Edits to an antibody Fv against a Mycoplasmopsis cynos DUF4116 domain-containing protein

Target sequence: MLKIIKNLCLRRVKRNGSALQYVSEELRKDKAFMLEAVKRNGSALQYVSEELRGDRKFVLEAVKQNGEALWDASEELRKEFGKNRDIMLEASEAEW

Starting Fv, numbered sequentially along each chain: VH: EVQLQQSGAELVKPGASVKLSCKASGYTFTDYLMHWVKQRPGRGLEWIGRIIPVKGSVKYNLKFKSKATLTVDKPSSTAYMQLSSLTSEDSAVYYCARLEITFFGGIDYWGQGTTLTVSS VL: QAVVTQESALTTSPGETVTLTCRSSTGAVRPSRFANWVQEKPRHLFTGLIGGMGERVPGVPARFSGSLIGNKAALTITGAQTEDEAIYFCALLHNGQWVFGGGTKLTVL

Predicted structure:
């Protein structure tokens, strides 16, 4: 049941990232779900929980999947990652 | 002193192909991305695409994906853009411009431009 | 797809503060993302002014600053000089695609 709901949401996110503004707080904290959403639409990172927007490991993976996600990361992570050539090179290679 | 020296003006016939060059000097070529930009009078600037010389990977403006091919020659620090199946719509000035891989720089240095004229 | 809109022309005087704006048809310019700003002077002389993190390109005079005003990106010239007469382009990155504005011709009289 939950897998079916997640898959339906992810199909809509590619065309319209704002669809995520209506998902539950529980889904916004779900790392695997939100990472897949970011992969499909980089603007999806703006809808993750505040805790995840500051989670270094999660945000690093999101940026590797879609470099545009960097702009929705916490200020601290934007400054850290934006100075890191290897991270930014990998982000520039990401599918986006 | 950073310089992007572009190849000279080209006059070509419709249907032909042309390869424009952009030779970089004064910096480490593989530390930057290279953009290509088209300028027509009254039409502003159009982004064509960019290449990452360290890996050779390319991203194109969807509008130019079947028109332009971006390559580099790392030993000579030279970026190339080939334009195919030329029409009068391809008559423009073409620029190369660099962007630092880190996001703290801008699109800072530009080549002098190459004028392409497609005429029958 | 996305259209980036700038003022077509602005006029200022030496010593005045002038602000150029840049907006996207796809919505507000994001607070965490600055536009890239580029200056074109006669004979196709292009130079970068402001990068995507809002930093001035090295060597650019301190009178140039990038910011966000409402839903638009902005370039402010504090204390314009006659040599600032030029065309100014902004560029925005959207979904892996760079889009330039139409350019603003700044006249300094």

All structures were modeled rather than measured, so every effect on binding is a prediction.

Design 1. The starting Fv, the first reference, received VH V54L and VL G52Y. VH V54 in CDR-H2 had rested against target L89, and VL G52 in CDR-L2 had grazed target W71. Under these edits, predicted affinity barely moved, and the reference was retained. The leucine only brushed target L89 and the tyrosine found no stable partner, so the added bulk apparently went unused.

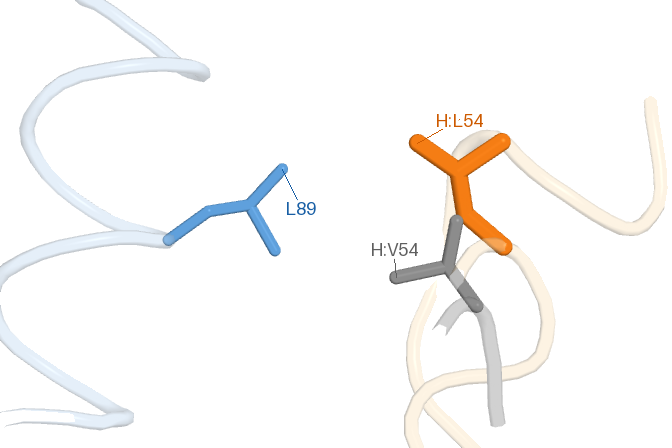
VH V54L beside target L89, with the old side chain gray, the new one orange and target residues blue. Here and below, any dashes link polar atoms that lie close in one sampled model; the description keeps to bonds found in a majority of the models.

Design 2. The edits were VH L33A/I52T/F103T and VL R30K. VH L33 had grazed target S92, and VH I52 had packed against it. VH F103 in CDR-H3 had contacted target L70, W71 and M88, with a backbone hydrogen bond to G82. VL R30 had touched target Q46 and formed a salt bridge with D72. Predicted affinity for the target went down, and the edits were dropped. No reliable pose emerged. Shrinking three hydrophobic side chains together may have removed too much packing.

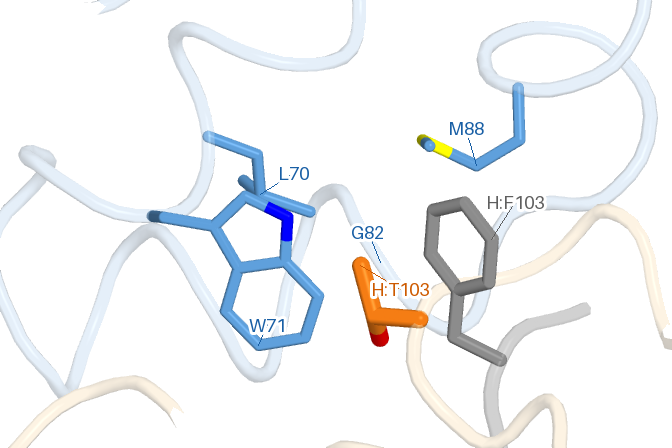
VH F103T with target L70, W71, G82 and M88.

Design 3. VH F104W was paired with VL N95K. VH F104 had lain against target G82 and K83, and the backbone of VL N95 had hydrogen-bonded to target E68. Once these edits were made, the modeled interaction was strengthened, and this design became the reference. The tryptophan occupied a different site, among target L70, M88, A91 and W96, and hydrogen-bonded to S92. Its large ring and polar NH plausibly suited this hydrophobic patch with a serine alongside. The lysine made only glancing contacts, although neither edit was tested alone.

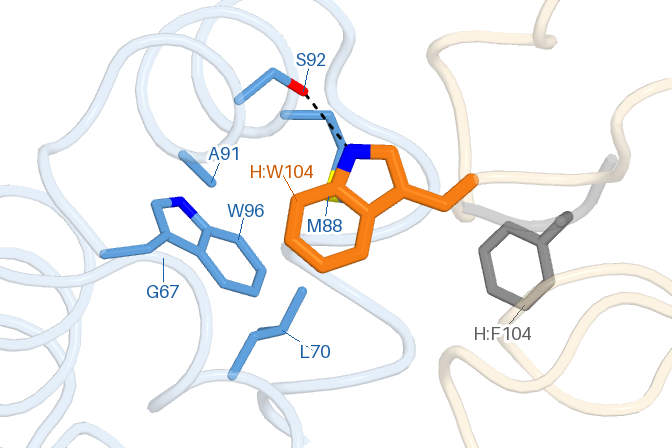
VH F104W with target L70, M88, A91, S92 and W96, the old binder laid onto the new pose.

Design 4. VH S57F/V58T altered CDR-H2, where VH S57 had hydrogen-bonded to target E93 and VH V58 had no lasting contact. This binder was predicted to underperform the reference by a wide margin and was set aside. It could not be placed with confidence. Replacing a small hydroxyl with a phenyl ring beside a carboxylate may have cost a bond and added crowding.

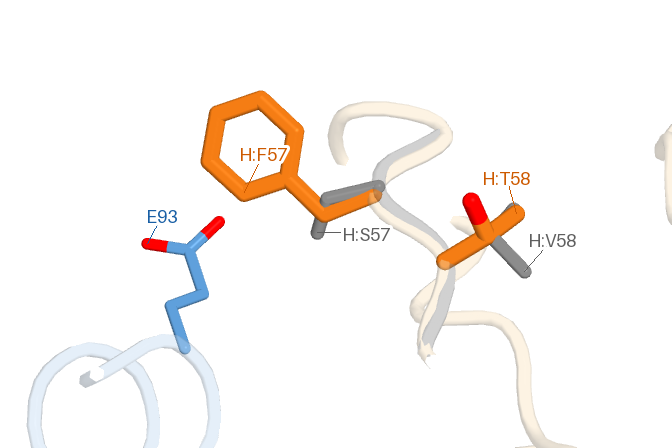
VH S57F/V58T near target E93, the variant laid onto the earlier design's pose.

Design 5. The edits were VH T102D/F103L and VL S32T. VH T102 had touched target K83 and R85. VH F103 now lay along target K79, G82 and K83, still bonded to the G82 backbone, and VL S32 grazed target W71. Predicted affinity was severely compromised, and the reference stood. Without a dependable pose, the cause remained uncertain, though leucine may have covered this helix surface less well than a flat ring.

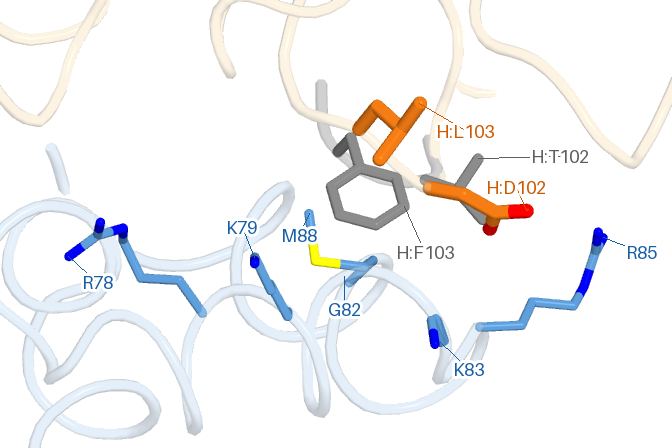
VH T102D/F103L with target K79, G82, K83 and R85.

Design 6. VH E100Q/T102E/I107L changed CDR-H3. VH E100 had formed a salt bridge with target R85, VH T102 had touched target K83 and R85, and VH I107 had no regular contact. Under these edits, computed affinity moved upward, and the design became the reference. VH Q100 and L107 stayed clear of the target. VH E102 packed against target K83 and, in later models of the reference, also formed a salt bridge with R85. The negative charge may have been better placed here, beside both basic residues.

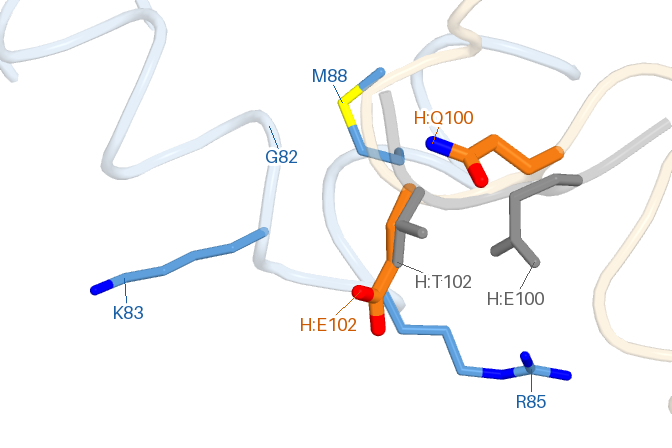
VH E100Q/T102E with target G82, K83, R85 and M88.

Design 7. VH K55R was combined with VL G52L/H94Y/K95R. VH K55 had grazed target L89 and E93, and VL G52 had no stable contact. VL H94 had brushed target E68, to which the VL K95 backbone hydrogen-bonded. Predicted affinity went up, and all four edits were carried into a new reference. VH R55 formed a salt bridge with target E93. VL L52 packed against target W71 and bonded to it through its backbone, while neighboring VL M53 reached target R78. VL R95 kept the bond to target E68 and added others to the K14 and R40 backbones; VL Y94 remained peripheral. Arginine's reach and multiple hydrogen-bond donors probably helped, but no edit was isolated.

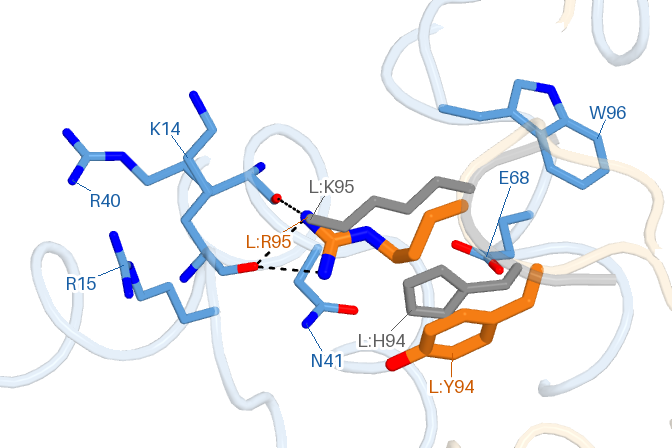
VL H94Y/K95R with target K14, R15, R40 and E68.

Design 8. The edits were VH T30E/D31F/W104Q. In CDR-H1, VH T30 had brushed target R85, which VH D31 held through packing, a salt bridge and a backbone hydrogen bond. VH W104 had filled the patch formed by target L70, W71, M88, A91 and W96. The modeled interaction was badly undermined, and the edits were discarded. VH E30 made no lasting contact, VH F31 merely packed on target R85, and VH Q104 lay against target K83. Losing both a charge pair and the large ring probably explained the drop.

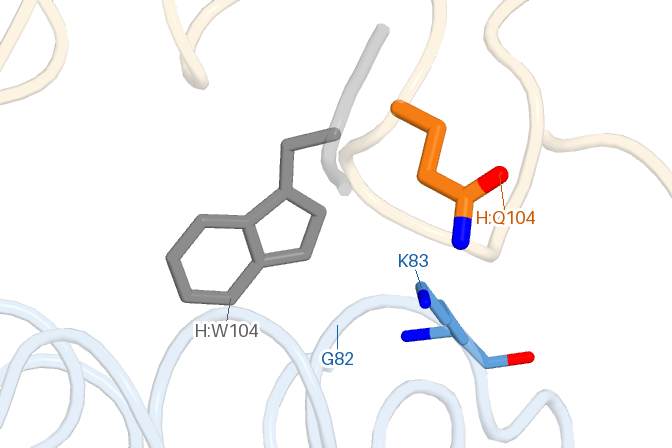
VH W104Q with target G82 and K83, the old binder laid onto the new pose.

Design 9. VH R55E/I101L was combined with VL R30L. VH R55 and VL R30 had formed salt bridges with target E93 and D72, respectively, and VH I101 had contacted target R85, M88 and L89. This binder fell far short of the reference in predicted binding and was not kept. The pose shifted, VH E55 and VL L30 lost their partners, and VH L101 no longer reached target M88. VH R50 paired with target E93 instead, which apparently did not make up for the two lost bridges.

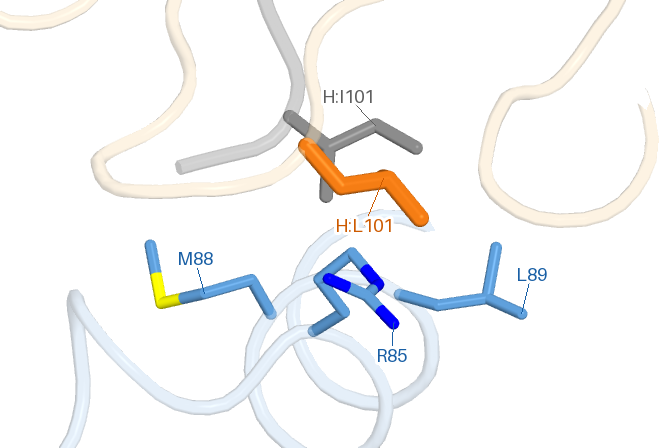
VH I101L with target R85, M88 and L89.

Design 10. The edits were VH R55E/F103W and VL L52I. VH R55 had paired with target E93, VH F103 had lain along target K79, G82 and K83, and VL L52 had engaged target W71. Predicted affinity was sharply reduced, leaving the reference unchanged. VH E55 again made no stable contact, consistent with repulsion from target E93. VH W103 kept the backbone bond to target G82 but lost K79, and the β-branched VL I52 only grazed target W71.

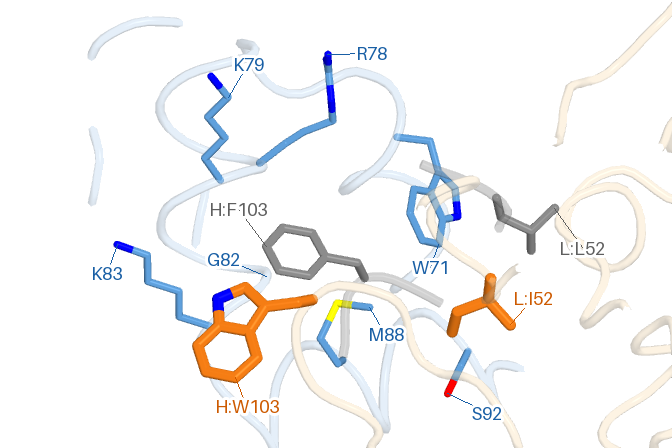
VH F103W and VL L52I with target W71, K79, G82 and K83.

Design 11. VH F103Y accompanied VL R30I/S32R/L93Y. VH F103 had covered target K79, G82 and K83. VL R30 had paired with target D72, VL S32 had hydrogen-bonded to target R78, and VL L93 had touched target W71 and W96. Under these edits, computed affinity moved downward, and the reference was kept. VH Y103 preserved the ring's contacts and added a bond to the target K79 backbone. VL I30 disengaged, while VL R32 took over target D72 but gave up R78. VL Y93 traded target W96 for E68. These VL exchanges may have outweighed the added bond.

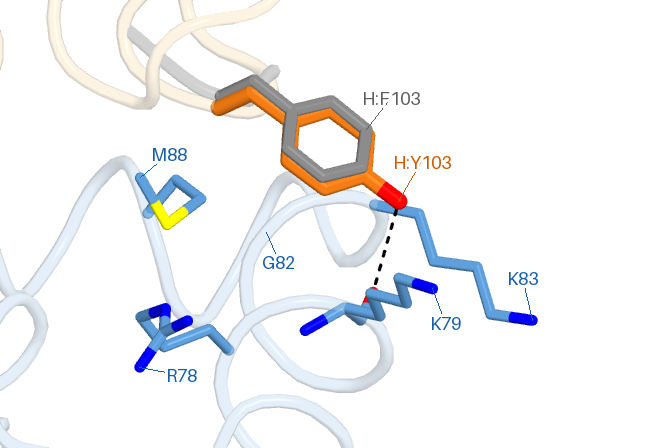
VH F103Y with target R78, K79, G82 and K83.

Design 12. VH I101P/W104Y replaced the isoleucine touching target R85, M88 and L89 and the tryptophan spanning target L70, W71, M88, A91 and W96. Predicted affinity declined, and neither edit was retained. VH P101 lost target M88. VH Y104 kept target L70 and M88 and bonded to the G67 backbone, but lost the remaining packing and the S92 hydrogen bond. The smaller ring seemed to fill the patch only partly.

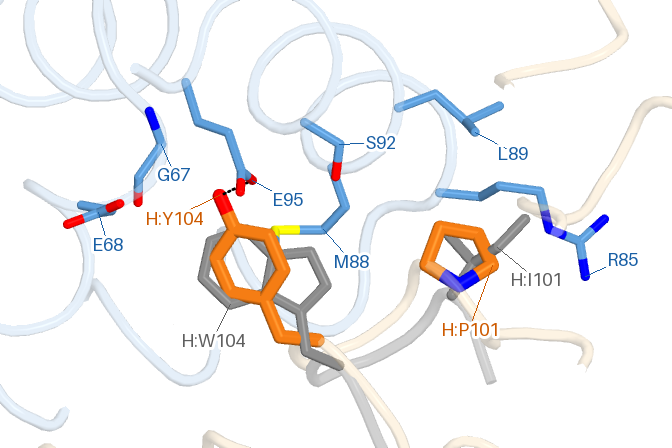
VH I101P/W104Y with target G67, R85, M88, L89 and S92.

Design 13. The edits were VH E102S and VL G96W. VH E102 had touched target K83 and paired with R85, while VL G96 in CDR-L3 had grazed target W96. Once they were made, the modeled interaction was greatly weakened, and the design was dropped. The serine lost the salt bridge, and VH D31 loosened its hold on target R85. The new tryptophan contacted target G67, E68, A91, S92 and W96, possibly competing for the site used by VH W104.

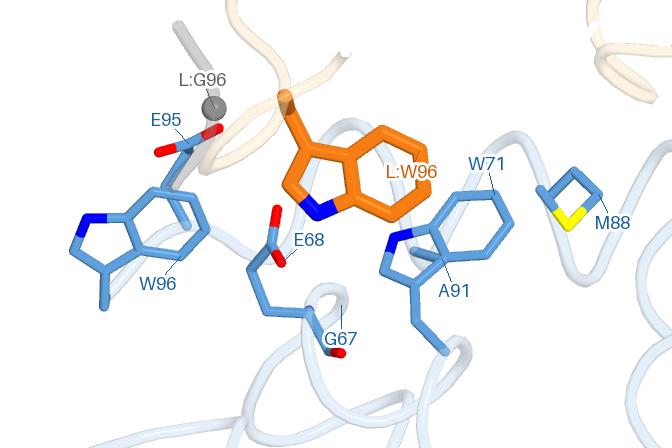
VL G96W with target G67, E68, A91 and W96, the old binder laid onto the new pose.

Design 14. VH R50T/K59V/I101Y was combined with VL G96L. VH R50 had hydrogen-bonded to the backbone of target S92, and VH K59 to those of target S92 and A94. VH I101 had contacted target R85, M88 and L89, and VL G96 had brushed target W96. The binder was predicted to perform far below the reference and was discarded. No trustworthy pose was obtained. The short replacements in CDR-H2 probably could not supply the bonds to the target backbone.

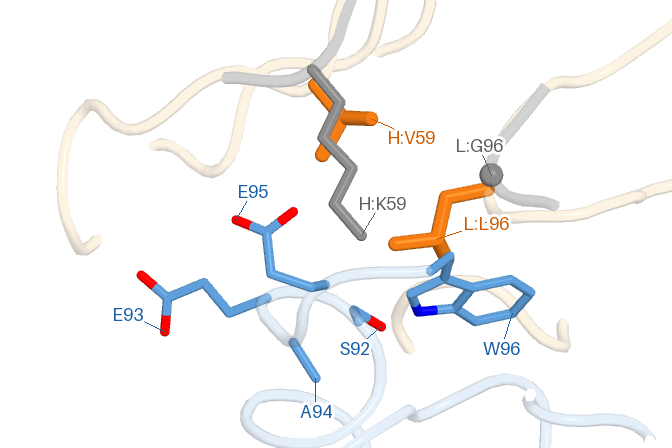
VH K59V and VL G96L near target S92, A94 and W96, the variant laid onto the earlier design's pose.

Design 15. The edits were VH R50M/F103W and VL R33N/G96F. VH R50 had bonded to the target S92 backbone, and VH F103 had covered target K79, G82 and K83. VL R33 had paired with target E68 and packed on W71, and VL G96 had grazed target W96. Predicted affinity was heavily compromised, and the reference stood. VH M50 only packed on target S92, VH W103 moved to target M88 and S92, and VL N33 disengaged. VL F96 touched target W96, which apparently could not offset the lost polar contacts.

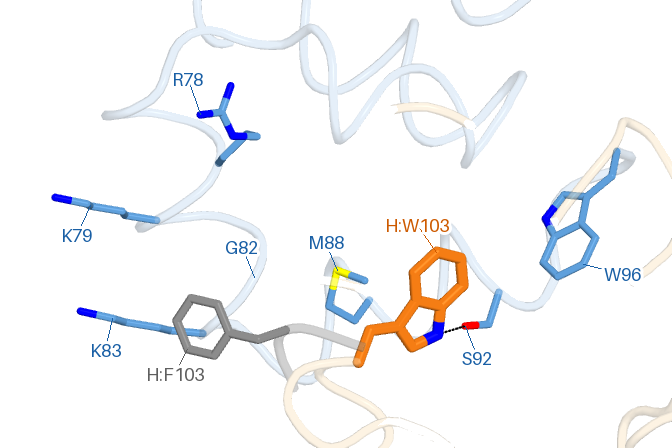
VH F103W with target K79, G82, K83, M88 and S92.

Design 7 was the best overall, with a confidently modeled interface and far better predicted binding than the start. It carried VH K55R/E100Q/T102E/F104W/I107L and VL G52L/H94Y/N95R.

Final sequence: VH: EVQLQQSGAELVKPGASVKLSCKASGYTFTDYLMHWVKQRPGRGLEWIGRIIPVRGSVKYNLKFKSKATLTVDKPSSTAYMQLSSLTSEDSAVYYCARLQIEFWGGLDYWGQGTTLTVSS VL: QAVVTQESALTTSPGETVTLTCRSSTGAVRPSRFANWVQEKPRHLFTGLIGLMGERVPGVPARFSGSLIGNKAALTITGAQTEDEAIYFCALLYRGQWVFGGGTKLTVL

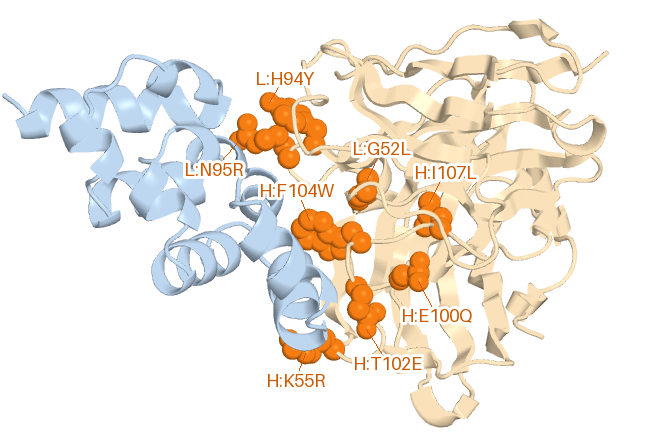
The final complex, with the target pale blue, the binder pale orange and side chains that differ from the start as orange spheres.

Because edits always came in groups, preferences at single positions were inferred. The predictions favored a hydrophobic center, with VH W104 among target L70, W71, M88, A91 and W96, VH I101 against target M88 and L89, VH F103 along target K79 to K83, and VL L52 on target W71. Around it they favored complementary charges: acidic VH D31 and E102 at target R85, and arginines at VH 55, VL 30 and VL 33 facing target E93, D72 and E68, respectively. Long basic residues at VH 50, VH 59 and VL 95 bonded to the target backbone, and serines at VH 57 and VL 32 bonded to target E93 and R78. The predictions disfavored designs that removed or reversed these charges, shrank the aromatic residues at VH 103 or 104, or put bulk at VH 57 or VL 96.